A tryptophan in a loop is the most distinctive residue of this site on a helix-turn-helix transcriptional regulator from Nocardiaceae, and several side chains of the starting nanobody (VHH) gather around its ring. All structures and outcomes here are computed predictions, not experimental measurements.

Target sequence: MATRTKKNRPPTRRKEVWMRVKDGGQIRRWRKQKHFSQRELAYLVRRTQSTIYLIETGKLTSITEDLGVAIAARLDVPWEDLFDAHEVEFMPAVAHAARSKSQPISA

Starting nanobody: QVQLVESGGGLVQAGDSLRLSCAASGRTDSLQVMGWFRQAPGKERERVASIILIVDDTDYADSVKGRFTISRDNAKRTLYLQMNTLKPEDTAVYYCAARDKSDNPYWGQGTQVTVSS

Predicted structure:
Amino acid sequence: MATRTKKNRPPTRRKEVWMRVKDGGQIRRWRKQKHFSQRELAYLVRRTQSTIYLIETGKLTSITEDLGVAIAARLDVPWEDLFDAHEVEFMPAVAHAARSKSQPISA
Amino acid sequence: QVQLVESGGGLVQAGDSLRLSCAASGRTDSLQVMGWFRQAPGKERERVASIILIVDDTDYADSVKGRFTISRDNAKRTLYLQMNTLKPEDTAVYYCAARDKSDNPYWGQGTQVTVSS
Repeated sequence: MATRTKKNRPPTRRKEVWMRVKDGGQIRRWRKQKHFSQRELAYLVRRTQSTIYLIETGKLTSITEDLGVAIAARLDVPWEDLFDAHEVEFMPAVAHAARSKSQPISA
Repeated sequence: QVQLVESGGGLVQAGDSLRLSCAASGRTDSLQVMGWFRQAPGKERERVASIILIVDDTDYADSVKGRFTISRDNAKRTLYLQMNTLKPEDTAVYYCAARDKSDNPYWGQGTQVTVSS
């Protein structure tokens, strides 16, 4: 159906692709506004109903960028309203980043 | 609090298989999501595969779908990436990564995978 789904580009500053759910209740309210059941939203983002349930109830707060962007796209809400994205600088730049056996951490 | 150590990288030929392991130690019961990422020279780091631990929900990058399988053993302290039908384009440093309930990220040091023609 949607021929231009690729136009919803990932956030440009994403070196680490983990996201944190700001408020699962807000996701639930937007889902209901779109008239999606949890099962329908899960299907649309290629996940299980349990995943949506856990997100909405606050029991699952760390998710992949792809999942967060997909949820936001289906709810027609900017992903920034629903999720926080973390920059790579929290990678282990402190303890192990300087070891020669590891590549330098990009960030 | 959580330490991740990758192993299993090496030099292989195109078409070969390789299995990466990620040993997790510390407060691993707090982890929500784990995954494998890779970075080739001159390219940005990309997600290869991920699993949401409480529901065993897996996801794969399109470039590896059907060839790579993310899994974990029954003890739940080791994450695996089975890489089949390897191509030169899979050459990269592979990183194990995780995020816990408190939104803290954890990364391993990386393991090199080199696939020759």

Numbering runs sequentially along each chain and follows no antibody scheme. At the start, binder V33, F37, A97 and R99 surround the tryptophan, target W18. CDR1 also meets the target loop from K59 to S62, while CDR2 lies against target R47, S50, T51 and L60.

## Trial 1: R99P

R99P, placed in CDR3 of the starting design, shifts predicted binding favorably. The arginine forms a salt bridge with target E16 and rests against W18, S62 and H86, of which proline keeps only W18 and S62. The nanobody repositions, bringing binder I52 against target T51 and adding hydrogen bonds from binder D57 to target T48 and from the binder D103 backbone to target H86. This new fit may outweigh the lost salt bridge. R99P is carried forward.

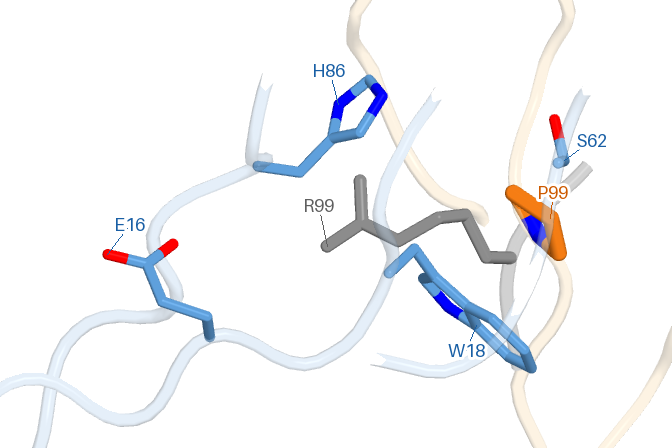
R99P, with the old side chain in gray, the new one in orange, and target E16, W18, S62 and H86 in blue. Only one of the repeated predictions is pictured each time, with dashes for its possible hydrogen bonds; some don't hold up in repeat predictions, and the text doesn't count them.

## Trial 2: V33I and P99K

If the binder takes on V33I in CDR1 and P99K in CDR3, its engagement with the target is predicted to be enhanced. Isoleucine, one carbon larger than valine, keeps target W18 and S62 and also reaches I63 and T64. Lysine retains only the proline's contact with W18. The binder moves again, its S50 now hydrogen bonding to target W18 and its I52 leaving target T51 for I63 and T64. Fuller packing beside the tryptophan plausibly helps, though neither mutation is tested alone. Both are kept.

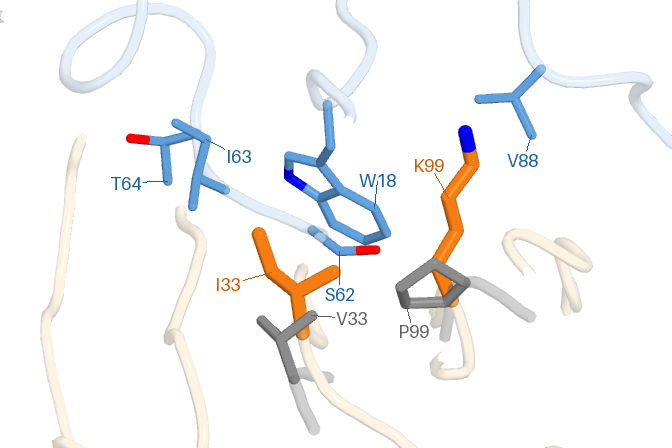
V33I and P99K with target W18, S62, I63, T64 and V88.

## Trial 3: Q32N

Binding is modelled for Q32N in CDR1, and the mutation hurts it. Glutamine hydrogen bonds to the backbone of target K59, T61 and S62, bonds to the T61 and S62 side chains, and leans on L60. Asparagine manages only a bond to T61 and contact with S62. The same amide, held one methylene shorter, apparently cannot reach the loop's backbone. Binder Q32 stays.

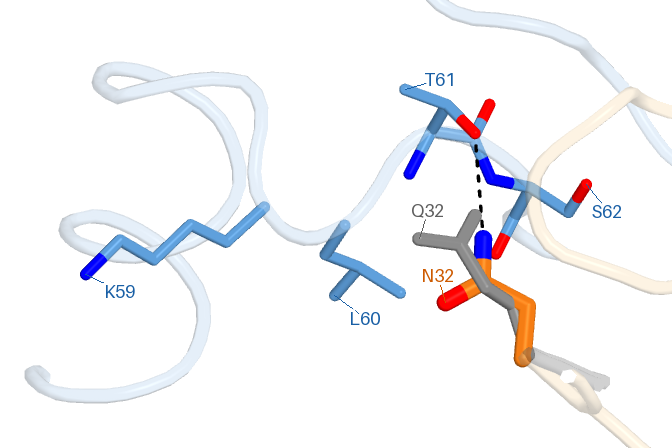
Q32N beside target K59, L60, T61 and S62.

## Trial 4: K99I and K101R

The variant with K99I and K101R in CDR3 is predicted to bind far worse than the best design so far. Locally little changes: position 99 still touches target W18, and the backbone at 101 still bonds to target R20. The binder shifts, however, losing the hydrogen bonds from its Q32 to the target K59 backbone and from its S50 to W18. New contacts between binder D103 and target S62 and H86 seem not to compensate. Neither mutation is kept.

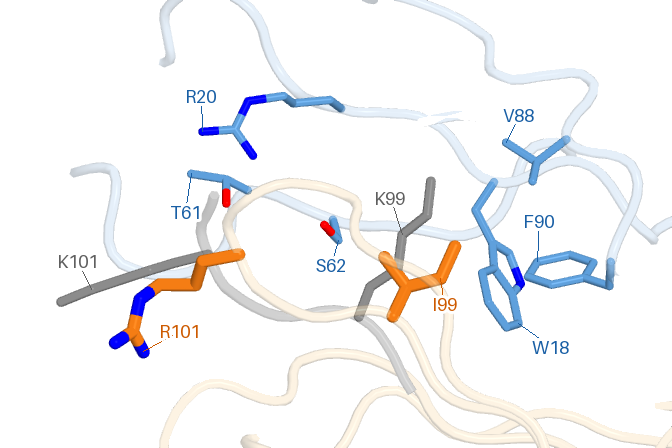
K99I and K101R with target W18, R20, T61, S62, V88 and F90.

## Trial 5: I52T and D100W

What I52T in CDR2 and D100W in CDR3 produce is much weaker predicted binding. Isoleucine spans target L60, I63 and T64, whereas the smaller, more polar threonine reaches only L60. The aspartate merely grazes target S62, and tryptophan finds no lasting partner. As the binder moves, its I33 also loses target S62 and I63. Thinner hydrophobic packing is a likely cause, although the bulky tryptophan may contribute. Both are dropped.

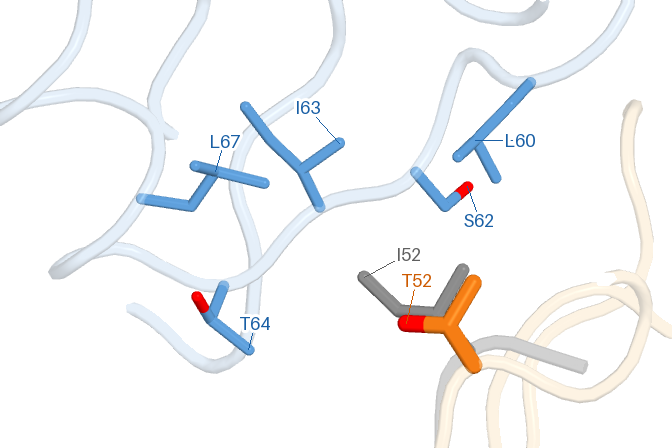
I52T with target L60, S62, I63, T64 and L67.

## Trial 6: I52Y and V55S

I52Y and V55S, placed in CDR2 of the best design so far, shift predicted binding very favorably. Tyrosine keeps target L60 and I63, extends to L67, and hydrogen bonds to both the backbone and side chain of T64. Where valine only brushes target T51 and L54, serine sits against T51 and hydrogen bonds to it. Binder D57 also trades a salt bridge with target R47 for hydrogen bonds to T48. The new hydroxyls appear to suit a surface that mixes threonines with hydrophobic residues. The gain belongs to the pair, and both are carried forward.

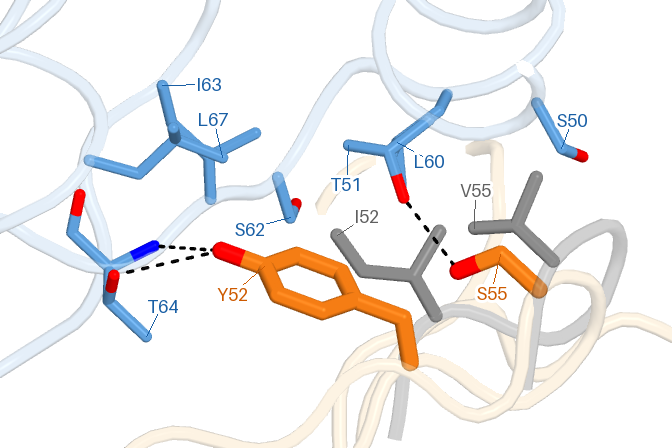
I52Y and V55S with target S50, T51, L60, I63, T64 and L67.

## Trial 7: S50L and A97W

If the binder takes on S50L in CDR2 and A97W in CDR3, its engagement is expected to be severely impaired. Beforehand, the serine hydrogen bonds to target W18 and the alanine lies against the same ring. The variant cannot be placed reliably on the target, so its contacts are unknown. Larger side chains may fill the space that W18 needs, and leucine cannot supply the hydrogen bond. Both small residues stay.

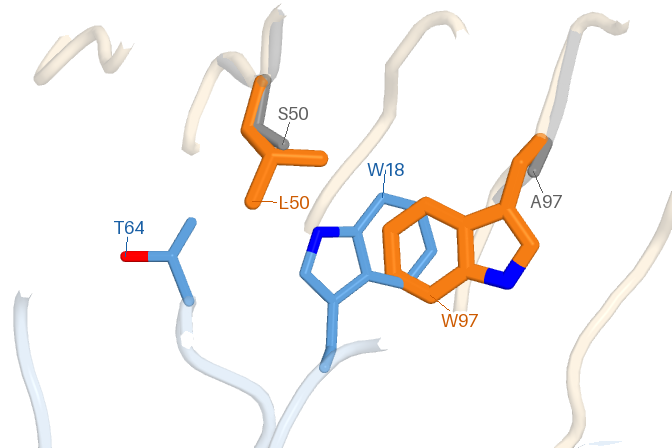
S50L and A97W, laid onto the earlier design's pose, with target W18 and T64.

## Trial 8: K99W

Binding is computed for K99W, which hurts it greatly. Lysine lies along target W18 and S62, but with tryptophan in this CDR3 position no dependable binding arrangement emerges. A broad, rigid ring probably fits poorly where a slender, flexible chain is accommodated. The lysine is retained.

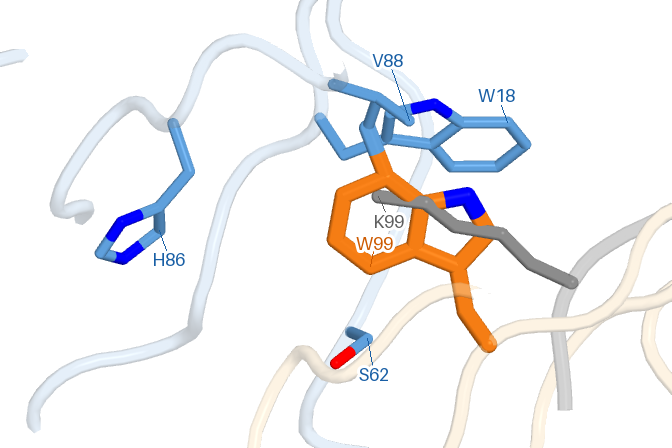
K99W with target W18, S62, H86 and V88.

## Trial 9: D100G and K101L

The variant with D100G and K101L in CDR3 is predicted to bind about as well as the best design so far. The aspartate has no persistent target contact, and glycine only skims target S62. Leucine settles against target T61, which the lysine scarcely reaches. Elsewhere, binder K99 gains a hydrogen bond to S62, while binder D103 loses its packing against target R20. These positions seem tolerant, but the mutations are not adopted.

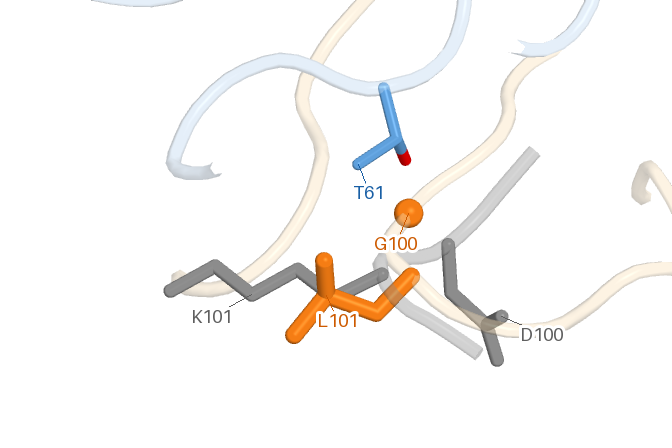
D100G and K101L near target T61.

## Trial 10: K99F

K99F produces far weaker predicted binding. As with tryptophan, replacing the lysine that touches target W18 and S62 leaves the complex too uncertain to interpret. Loss of charge alone is an unlikely explanation, since neutral proline outperformed arginine here in an earlier background. Aromatic bulk beside W18 is the more plausible problem. Binder K99 stays.

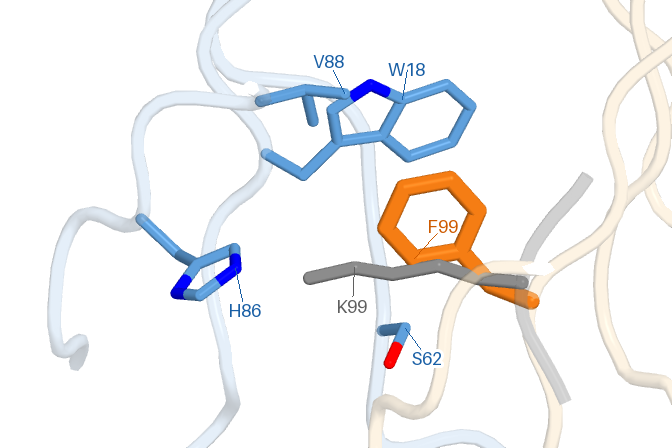
K99F with target W18, S62, H86 and V88.

## Trial 11: I33V and D57S

I33V in CDR1 and D57S in CDR2, placed in the best design so far, shift predicted binding very unfavorably. The isoleucine contacts target W18 and I63, while the aspartate rests against target R47 and T48 and hydrogen bonds to T48 and T51. The variant has no trustworthy placement. Shortening both side chains may loosen separate parts of the interface at once, but this trial cannot divide the blame. Neither is kept.

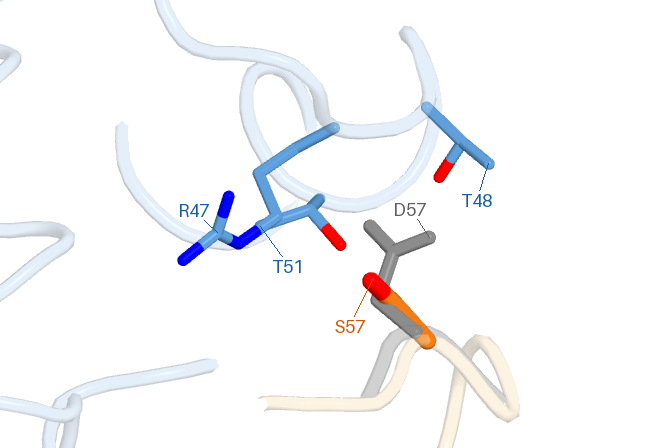
D57S, laid onto the earlier design's pose, with target R47, T48 and T51.

## Trial 12: R27G

If the binder takes on R27G in CDR1, its modelled engagement is essentially preserved. Neither arginine nor glycine makes sustained contact with the target, and the only gain is packing between binder S50 and target W18. Position 27 appears to lie outside the working interface. The mutation is not carried forward.

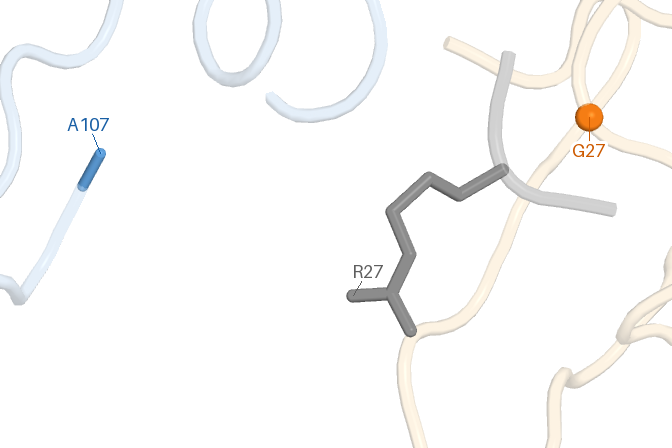
R27G with target A107.

## Trial 13: D57S

Binding is modelled for D57S alone, which hurts it badly. The aspartate's hydrogen bonds to target T51 and to the backbone and side chain of T48 disappear, leaving serine in faint contact with target R47. Binder S55 also stops packing against T51. Serine probably lacks the reach and the paired acceptor oxygens that this patch calls for. This mutation could by itself account for trial 11, though I33V is not thereby shown to be harmless. Binder D57 stays.

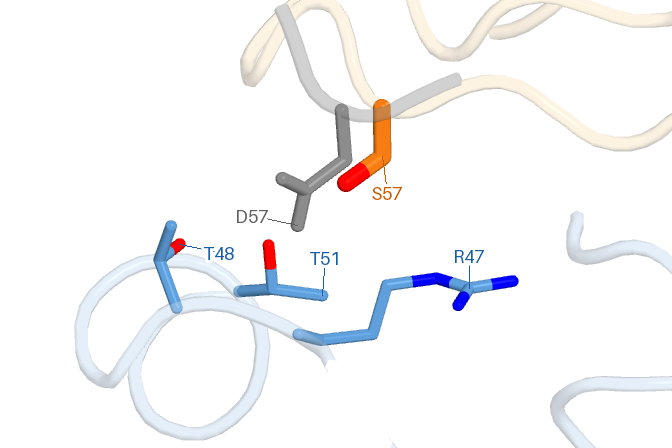
D57S with target R47, T48 and T51.

## Trial 14: Q32E and Y52I

The variant with Q32E in CDR1 and Y52I in CDR2 is expected to bind far worse. Glutamate keeps the glutamine's hydrogen bonds to target T61 and S62 and even adds contacts there. Isoleucine holds target L60 and I63 but gives up L67 and the bonds to T64, and binder D57 loses its bonds to target T48. The contacts point to the missing tyrosine, although placing a negative charge against the loop could carry its own cost. Both are discarded.

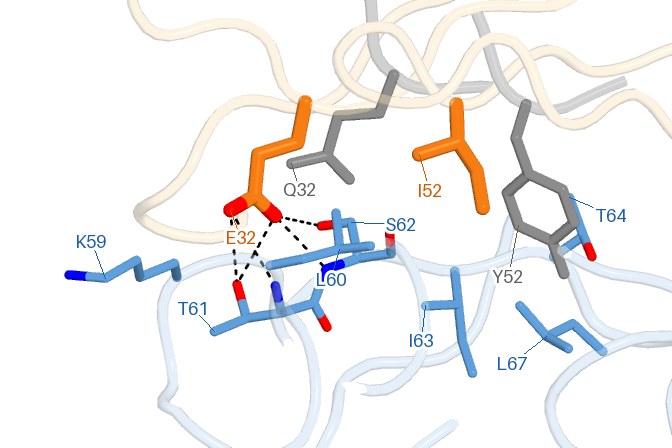
Q32E and Y52I with target K59 through T64 and L67.

## Trial 15: I54Q and S55V

What I54Q and S55V produce in CDR2 is weaker predicted binding. Glutamine preserves the isoleucine's contact with target L54 and adds a hydrogen bond to the target K59 backbone. Valine touches target S50 in place of the serine's packing and hydrogen bond with T51. This agrees with a useful role for a hydroxyl at position 55, without isolating it. Neither mutation is retained.

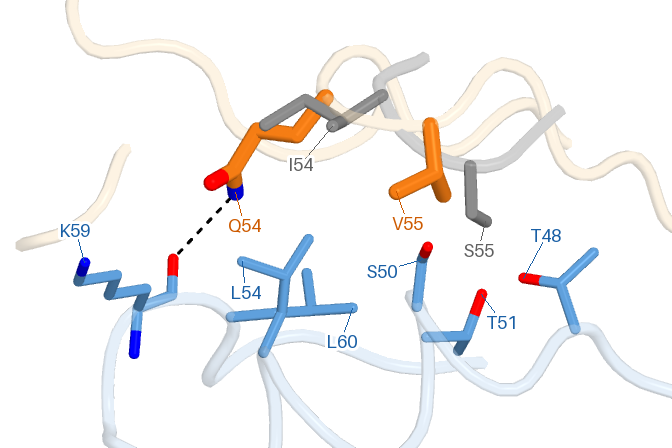
I54Q and S55V with target T48, S50, T51, L54, K59 and L60.

## Trial 16: I33S

I33S, placed in the best design so far, causes a large unfavorable shift in predicted binding. The CDR1 isoleucine bridges target W18 and I63, and with serine the binder's position on the target becomes uncertain. A small polar group presumably leaves this hydrophobic space unfilled. Binder I33 stays.

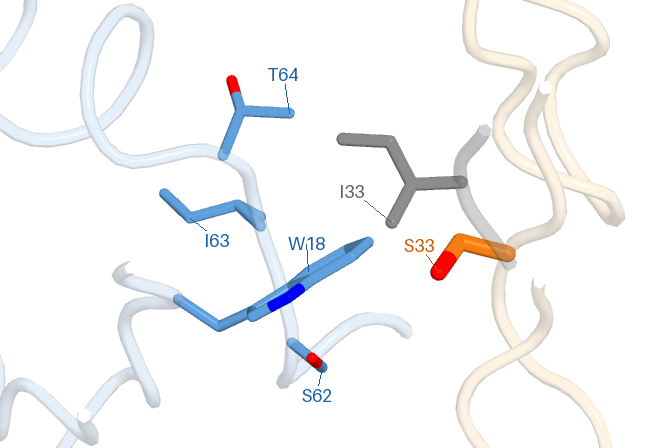
I33S with target W18, S62, I63 and T64.

## Trial 17: I54Y and D57E

If the binder takes on I54Y and D57E in CDR2, its engagement is predicted to be impaired. Tyrosine touches target L54 as isoleucine does, and glutamate reproduces the aspartate's contacts with target R47, T48 and T51. The binder T58 backbone gains a hydrogen bond to target R47, while binder S55 loses its packing against T51. These small differences do not clearly explain the decline. Neither mutation is kept.

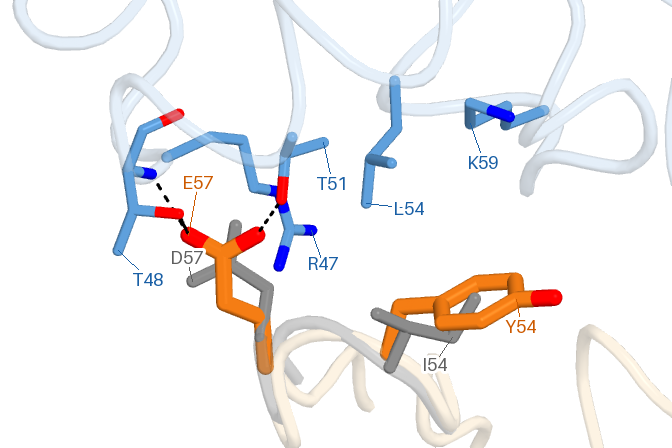
I54Y and D57E with target R47, T48, T51, L54 and K59.

## The final design

The best design overall comes from trial 6. It differs from the start by V33I, I52Y, V55S and R99K, and it is predicted to bind far better, with a confidently modelled interface.

Final sequence: QVQLVESGGGLVQAGDSLRLSCAASGRTDSLQIMGWFRQAPGKERERVASIYLISDDTDYADSVKGRFTISRDNAKRTLYLQMNTLKPEDTAVYYCAAKDKSDNPYWGQGTQVTVSS

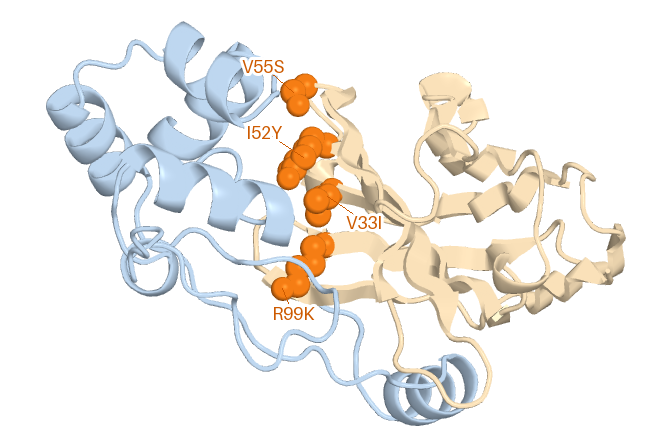
The whole final complex, with the target in pale blue, the binder in pale orange, and side chains that differ from the start as orange spheres.

## What the target wants from a binder

Around target W18, the predictions favor a close but uncrowded enclosure: hydrophobic I33, small S50 and A97, flexible K99 and framework F37 on the binder. Along the target stretch from L60 to L67, they favor binder Q32, long enough to bond to the backbone, and Y52, whose ring covers hydrophobic residues while its hydroxyl can bond to target T64. At target T48 and T51, they favor the carboxylate of binder D57 beside a small hydroxyl residue at 55. The support for Y52 and S55 comes only from paired mutations.

The predictions argue against aromatic residues at binder position 99, enlarging 50 and 97 together, shortening Q32, and putting serine at 33 or 57. R27G and the D100G and K101L pair make little computed difference, so the residues that hold the tryptophan, the loop backbone and the threonines are the ones to preserve first.